# Redesigning a minibinder for an actinomycete protein

The target is a pyridoxamine 5'-phosphate oxidase N-terminal domain-containing protein from Actinomycetes.

Target sequence: MTTHEQARSRKERRRDTLARLTDDKDSWIATASPDGQPCLVPLSFAWDGATLVMCTRRSNPTARNVASRGEVVVTLGHTRDVVHIEGTAEVVEGSALAKESADTFATKLRWDPRNRQTWVYLRITPRVVKAWREENELKDRLIMSDGRWLD

Starting minibinder: HRSEDSRIMEELDEVWDALEESYLALKASSSSSSSSSSEAALAGGGGGSLESLRAAARAALERFLRFLRDPKSLEYVLRNVEIIDAYIDLRRLL

Computed backbone of the complex, before any changes:
Amino acid sequence: MTTHEQARSRKERRRDTLARLTDDKDSWIATASPDGQPCLVPLSFAWDGATLVMCTRRSNPTARNVASRGEVVVTLGHTRDVVHIEGTAEVVEGSALAKESADTFATKLRWDPRNRQTWVYLRITPRVVKAWREENELKDRLIMSDGRWLD
Amino acid sequence: HRSEDSRIMEELDEVWDALEESYLALKASSSSSSSSSSEAALAGGGGGSLESLRAAARAALERFLRFLRDPKSLEYVLRNVEIIDAYIDLRRLL
Repeated sequence: MTTHEQARSRKERRRDTLARLTDDKDSWIATASPDGQPCLVPLSFAWDGATLVMCTRRSNPTARNVASRGEVVVTLGHTRDVVHIEGTAEVVEGSALAKESADTFATKLRWDPRNRQTWVYLRITPRVVKAWREENELKDRLIMSDGRWLD
Repeated sequence: HRSEDSRIMEELDEVWDALEESYLALKASSSSSSSSSSEAALAGGGGGSLESLRAAARAALERFLRFLRDPKSLEYVLRNVEIIDAYIDLRRLL
């Protein structure tokens, strides 16, 4: 028998979501080809205060999918402590990514690809965020809409 | 001074480029080009006998496996798991 804690408020879920964005190193990212073929892979990321910044080789399917179609889904946590992020993504060359974002990625992941021609950044701007743990949090799982945190 | 992370990134680039180059060369050869000429103008540095291409591919695979023996190197590959697809695809062509 699972004991349920009291449901978190939207403010508490926002705090917990921002903590995961800061502290977690890995995420799952879902992209689609122009034909709608899904692709779901793990990628490491950094949070620069506004966007998730990931990095992959430009030839990888995830990068090609983002270049052709910028609608993505990113998940953090696990199936009993979910952060579900719908966002828009763009491919950004290392020379074009803001220094602060590239520095944040390099510091967090101890990996600095900005000067590597074969790597690109994926910059994901959240639009919709849903967060929940147990069933008592499902009703109010929406905590960001249209890029804005909900009260 | 180079950090350990910079050294690993440079080696990853080299290993990956060797894998990708080998895969593309073997894929082009396995597409059954009817031309047997080794002097095609577009192949100004990329052509070779099939045996030579396979030898280069096996060397690239072996180099990648050696790179993965270092747990730190493996961590970088796991952050970008799609890189494994080139290795798998190359093995299928051999």

All structures and outcomes here were predicted by computer, and none was measured in an experiment.

1. The first variant changed the binder's aspartate 13 to asparagine and aspartate 17 to tryptophan. Predicted affinity fell sharply from that of the starting design, the initial reference. Both aspartates had formed salt bridges with the target's Arg57, and Asp13 also with its Arg116. The variant could not be placed reliably, perhaps because those charges were gone.

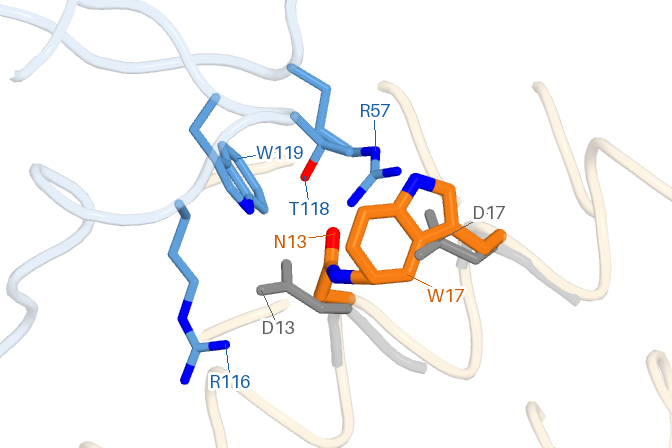
Aspartate 13 to asparagine and aspartate 17 to tryptophan, overlaid on the reference pose near Arg57 and Arg116, with old side chains gray, new ones orange and target residues blue. Dashes in these pictures mark polar contacts in a single prediction; the description keeps to bonds found in a majority of the models.

2. Changing aspartate 5 to glutamate and aspartate 13 to serine improved the modelled interface, and this variant became the reference. Glu5 kept the salt bridge to the target's Arg110. Ser13 gave up its salt bridges but still hydrogen-bonded to the target's Trp119 and now nestled against it, so charge at position 13 was apparently dispensable.

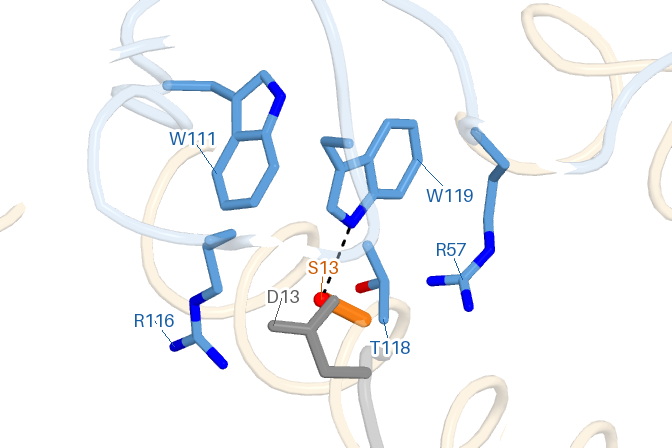
Aspartate 13 to serine, among the target's Arg57, Arg116 and Trp119.

3. With serine 13 changed to lysine and glutamate 20 to asparagine, the binder was predicted to bind far worse. No dependable pose emerged. Lysine probably suited the space between the target's Arg57 and Arg116 poorly, being long and positive, though Glu20's bonds to that Arg57 and nearby Ser59 were also at stake.

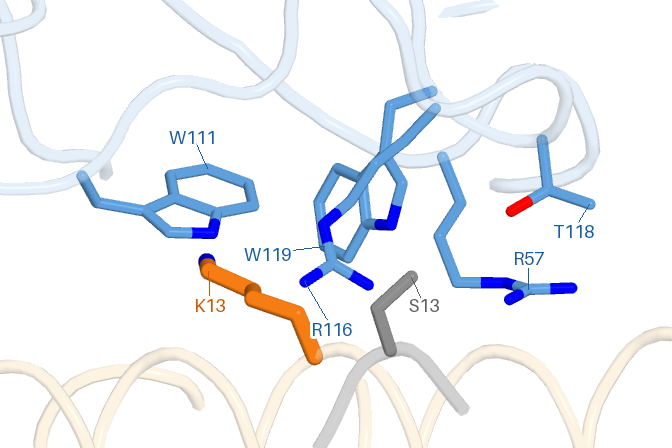
Serine 13 to lysine, with the target's Arg57, Arg116 and Trp119.

4. Serine 3 to phenylalanine, together with glutamate 20 to phenylalanine, was expected to reduce affinity greatly. Ser3 had hydrogen-bonded to the backbone of the target's Arg110, and Glu20 to its Ser59. Aromatic rings could replace neither polar side chain, which may explain why the model found no convincing arrangement.

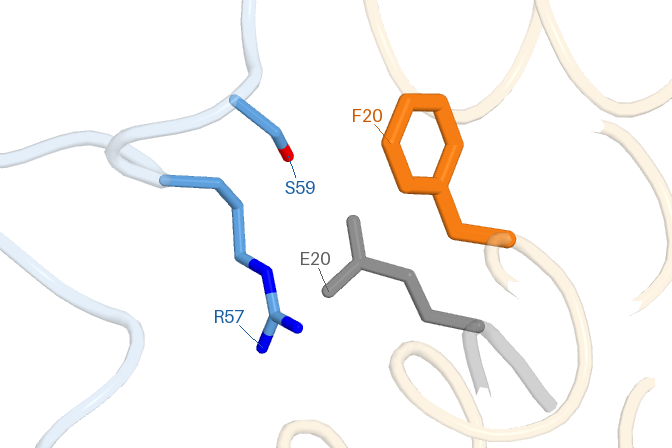
Glutamate 20 to phenylalanine, beside the target's Arg57 and Ser59.

5. Next came glutamate 14 to lysine, aspartate 17 to proline and arginine 79 to methionine. The modelled interface deteriorated severely, leaving the binder's position uncertain. Asp17 and Arg79 had made salt bridges with the target's Arg57 and Asp26, respectively, while Glu14 was peripheral. Proline may also have disrupted the binder's first helix.

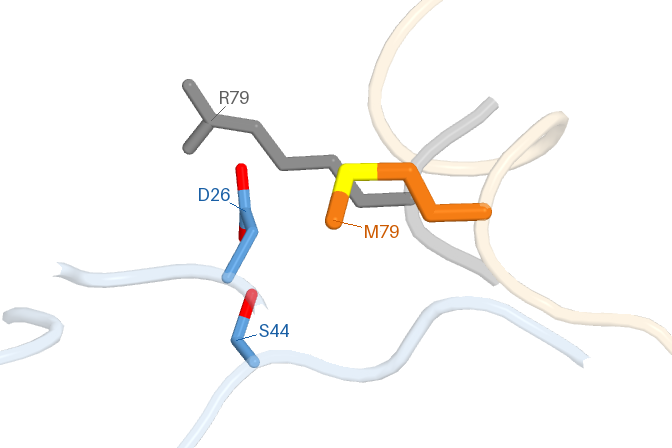
Arginine 79 to methionine, overlaid on the reference pose by the target's Asp26 and Ser44.

6. Predicted affinity decreased on changing glutamate 5 to glutamine, serine 6 to glycine and glutamate 82 to aspartate. Gln5 traded the salt bridge with the target's Arg110 for a hydrogen bond to its Leu109 backbone. Gly6 kept its backbone hydrogen bond, but the shorter Asp82 no longer reached the target's Val41 or the backbone of its Thr62.

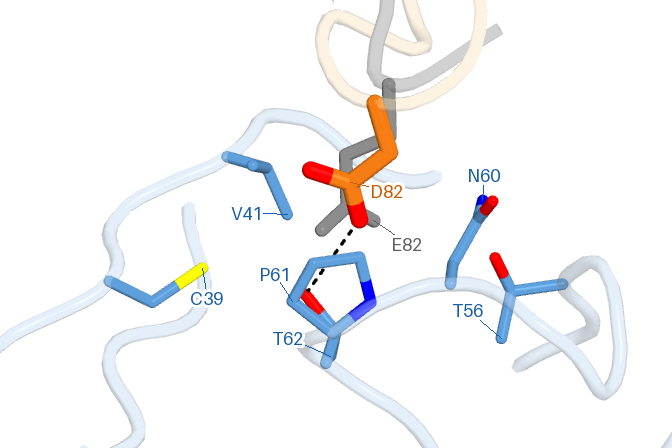
Glutamate 82 to aspartate, near the target's Val41, Asn60, Pro61 and Thr62.

7. A variant combining glutamate 10 to aspartate, alanine 18 to glutamate and glutamate 20 to asparagine was predicted to bind better and became the reference. Where Glu10 had only rested against the target's Trp111 and Arg116, Asp10 formed a hydrogen bond to the first and a salt bridge to the second. These plausibly drove the gain, since neither Glu18 nor Asn20 made lasting contact. Glu20's bonds were evidently expendable, pointing back to lysine as the problem in variant 3.

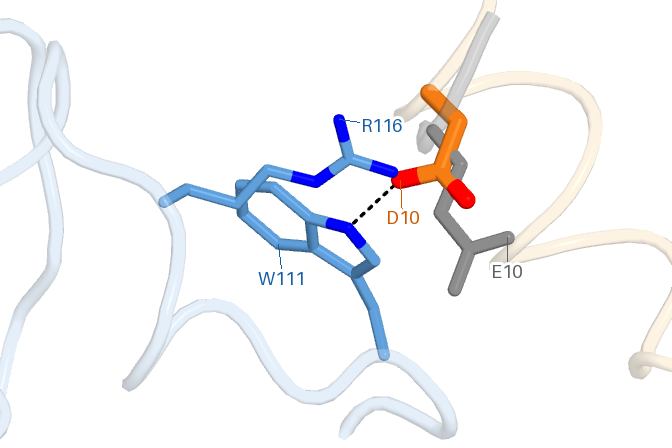
Glutamate 10 to aspartate, beside the target's Trp111 and Arg116.

8. Changing glutamate 5 to serine and arginine 79 to glycine lowered predicted affinity. Ser5 hydrogen-bonded to the backbone of the target's Arg110 but lost the salt bridge. Arg79 had bonded to the target's Asp26 and Ser44, whereas glycine, with no side chain, only grazed that surface.

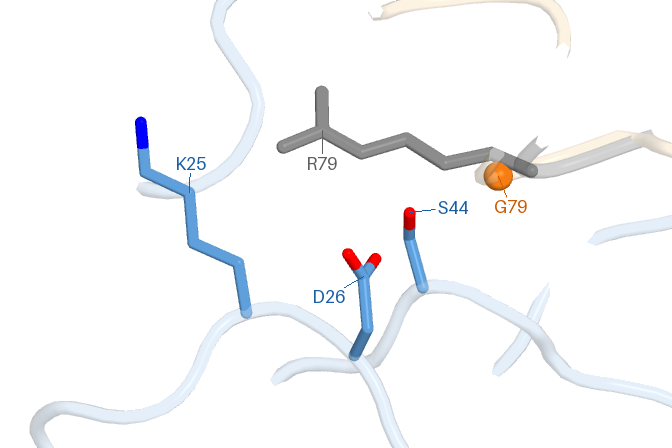
Arginine 79 to glycine, near the target's Lys25, Asp26 and Ser44.

9. Methionine 9 to glutamine, glutamate 14 to aspartate and aspartate 17 to leucine together produced a steep drop in predicted affinity. No trustworthy pose remained. Met9 had lain against the target's Trp111 and Trp119, and Asp17 had paired with its Arg57, so the variant probably weakened both a hydrophobic and a charged anchor.

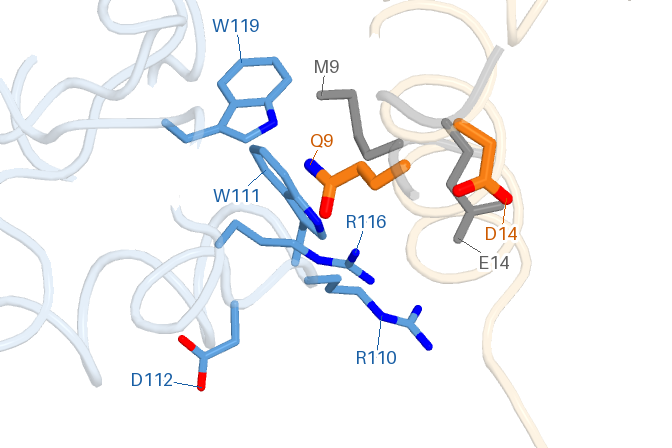
Methionine 9 to glutamine and glutamate 14 to aspartate, overlaid on the reference pose near the target's Trp111, Arg116 and Trp119.

10. With alanine 25 changed to glycine and arginine 79 to asparagine, predicted affinity increased, and both substitutions were carried forward. Position 25 stayed out of contact. Asn79 hydrogen-bonded to the target's Asp26 and Ser44, suggesting that this site needed a polar partner more than a positive charge. The binder's Leu12 and Trp16 also settled against the target's Trp119.

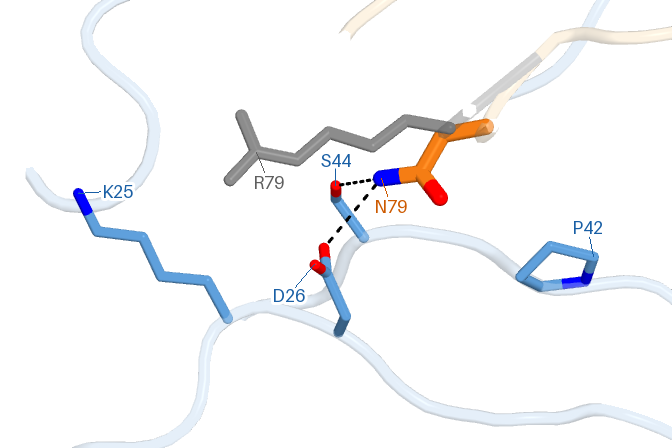
Arginine 79 to asparagine, with the target's Asp26, Pro42 and Ser44.

11. The modelled interface deteriorated when aspartate 10 went to tryptophan and serine 13 to glutamate. Trp10 lost the bonds to the target's Trp111 and Arg116, merely brushing the latter. Glu13 picked up a salt bridge to that arginine and a hydrogen bond to the target's Thr118, but apparently these did not compensate.

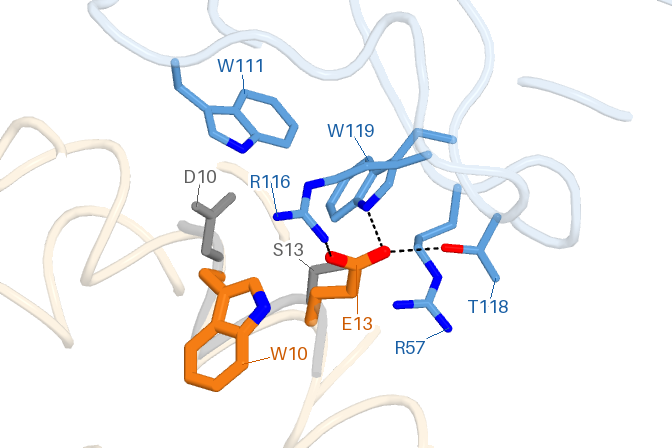
Serine 13 to glutamate and aspartate 10 to tryptophan, near the target's Trp111, Arg116, Thr118 and Trp119.

12. Glutamate 5 to alanine, serine 6 to aspartate and leucine 12 to glutamate gave a variant predicted to bind much worse. Its placement was unreliable. Glu5 and Ser6 had both held the target's Arg110, while Leu12 had leaned on its Trp119, an aromatic surface likely to prefer leucine to a carboxylate.

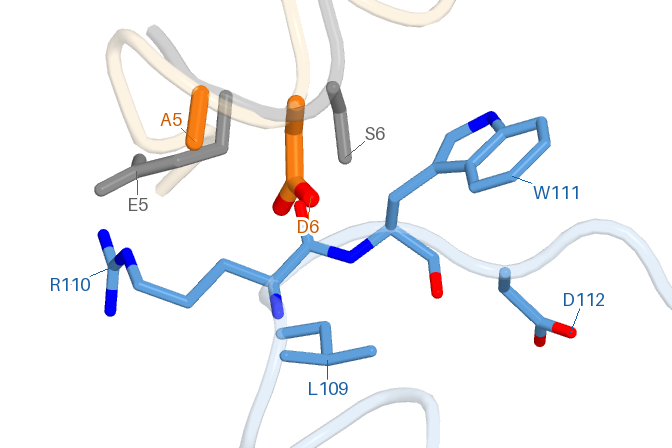
Serine 6 to aspartate and glutamate 5 to alanine, overlaid on the reference pose by the target's Leu109, Arg110 and Trp111.

13. After glutamate 5 was changed to tyrosine and glutamate 82 to threonine, predicted affinity was far lower. Tyrosine could not reproduce the salt bridge to the target's Arg110, and threonine may have been too short to reach its Asn60. Without a credible model of the complex, the cause stayed unclear.

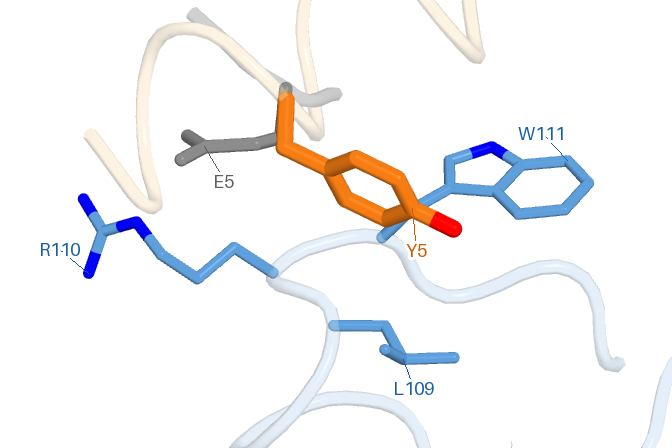
Glutamate 5 to tyrosine, overlaid on the reference pose near the target's Leu109, Arg110 and Trp111.

14. Changing tryptophan 16 to tyrosine, leucine 78 to valine and glutamate 82 to lysine was expected to reduce affinity drastically. The binder found no clear position. Trp16 had spanned the target's Arg57, Asn60 and Trp119, which a smaller ring might not manage. Leu78 had been marginal, but reversing the charge beside the target's Asn60 could also have contributed.

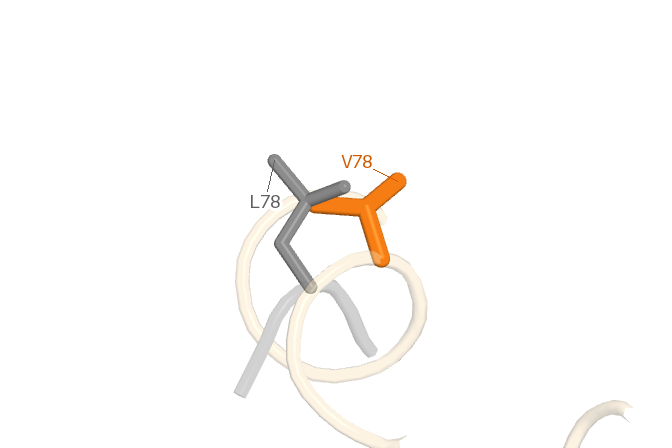
Leucine 78 to valine, overlaid on the reference pose, with no target residue close enough to draw.

15. Aspartate 10 to threonine, paired with leucine 12 to arginine, made the modelled interface deteriorate badly. The resulting pose was too uncertain to interpret. Threonine lacked the charge that had paired with the target's Arg116, and arginine replaced a hydrophobic contact with its Trp119, adding positive charge opposite an arginine-rich surface.

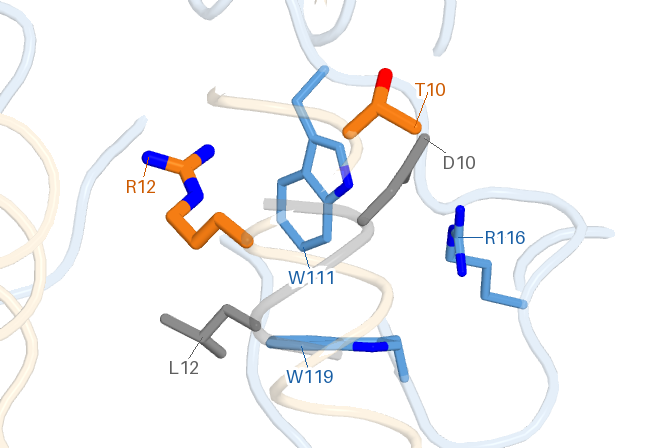
Aspartate 10 to threonine and leucine 12 to arginine, with the target's Trp111, Arg116 and Trp119.

16. For glutamate 5 to valine and aspartate 17 to leucine, predicted affinity decreased steeply. The acids had formed salt bridges with the target's Arg110 and Arg57, respectively. Nonpolar side chains could preserve neither, a likely reason that no well-defined complex was predicted.

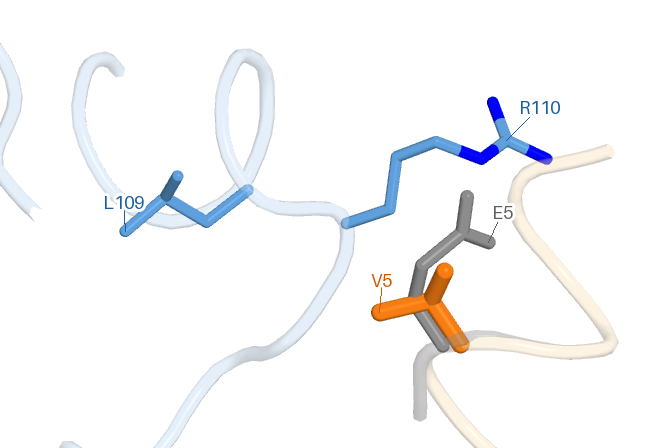
Glutamate 5 to valine, overlaid on the reference pose beside the target's Leu109 and Arg110.

17. The binder was predicted to bind worse with glutamate 5 changed to arginine and glutamate 14 to tyrosine. Arg5 still touched the target's Arg110 and hydrogen-bonded to its Leu109 backbone, but the salt bridge was gone. Tyr14 made no persistent contact where Glu14 had made little, so the charge reversal seemed the likelier cause.

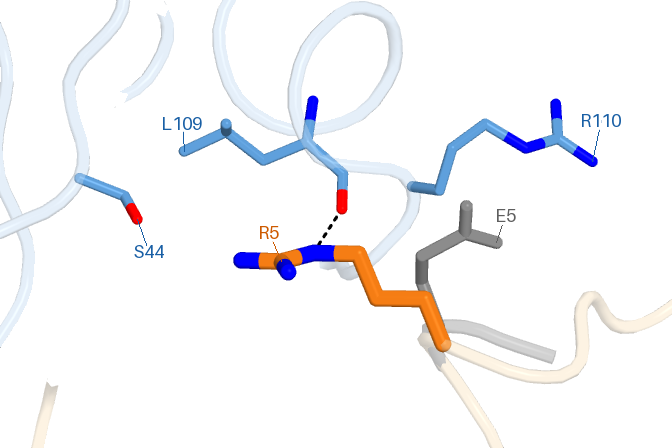
Glutamate 5 to arginine, near the target's Ser44, Leu109 and Arg110.

18. Substituting glutamate 5 to aspartate, methionine 9 to glutamine and asparagine 20 to histidine left predicted affinity lower. Asp5 kept the salt bridge to the target's Arg110, and His20 remained at the fringe. Gln9 gained a hydrogen bond to the target's Leu109 backbone but lost contact with its Trp119. The binder's Ser3 and Ser6 also lost hydrogen bonds to the target's Arg110.

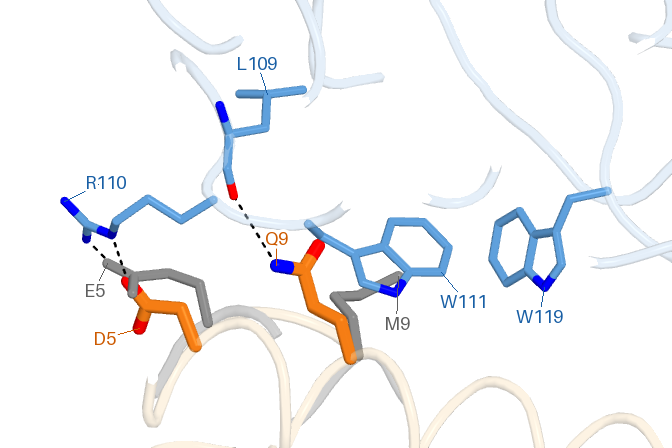
Methionine 9 to glutamine and glutamate 5 to aspartate, with the target's Leu109, Arg110, Trp111 and Trp119.

Variant 10 was the best design overall, with a confidently modelled interface and a much higher predicted affinity than the start. It carried Glu5, Asp10, Ser13, Glu18, Asn20, Gly25 and Asn79.

Final sequence: HRSEESRIMDELSEVWDELNESYLGLKASSSSSSSSSSEAALAGGGGGSLESLRAAARAALERFLRFLRDPKSLEYVLNNVEIIDAYIDLRRLL

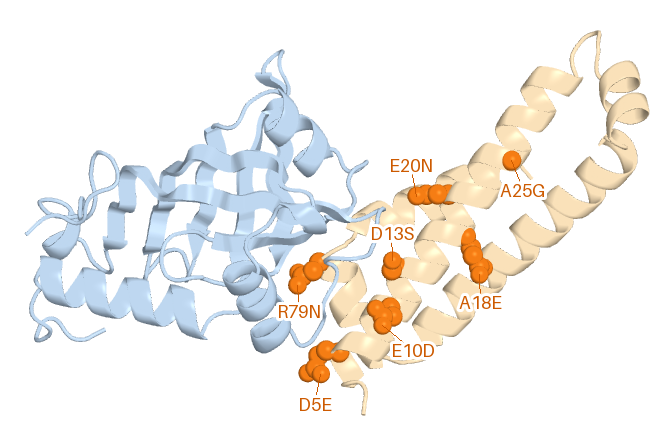
The final complex, with the target pale blue, the binder pale orange and side chains that differ from the start as orange spheres.

Because substitutions always came in groups, the preference at any one position is an inference. The predictions favor a first helix that offers acids to the target's arginines: glutamate at binder position 5 for Arg110, aspartate at 10 for Arg116 and aspartate at 17 for Arg57. Between them, the binder's Met9, Leu12 and Trp16 supply hydrophobic surface for the target's Trp119, with Met9 also covering its Trp111.

Small polar side chains suit the other sites: serines at binder positions 3 and 6 by the target's Arg110, serine at 13 by its Trp119, and asparagine at 79 for its Asp26 and Ser44. Glutamate was the favored residue at 82, while positions 18, 20 and 25 contributed little direct contact. The predictions argue against removing the acids at 5, 10 or 17, making 9 or 12 polar or charged, putting a long charged residue at 13, and leaving 79 without a side chain that can hydrogen-bond.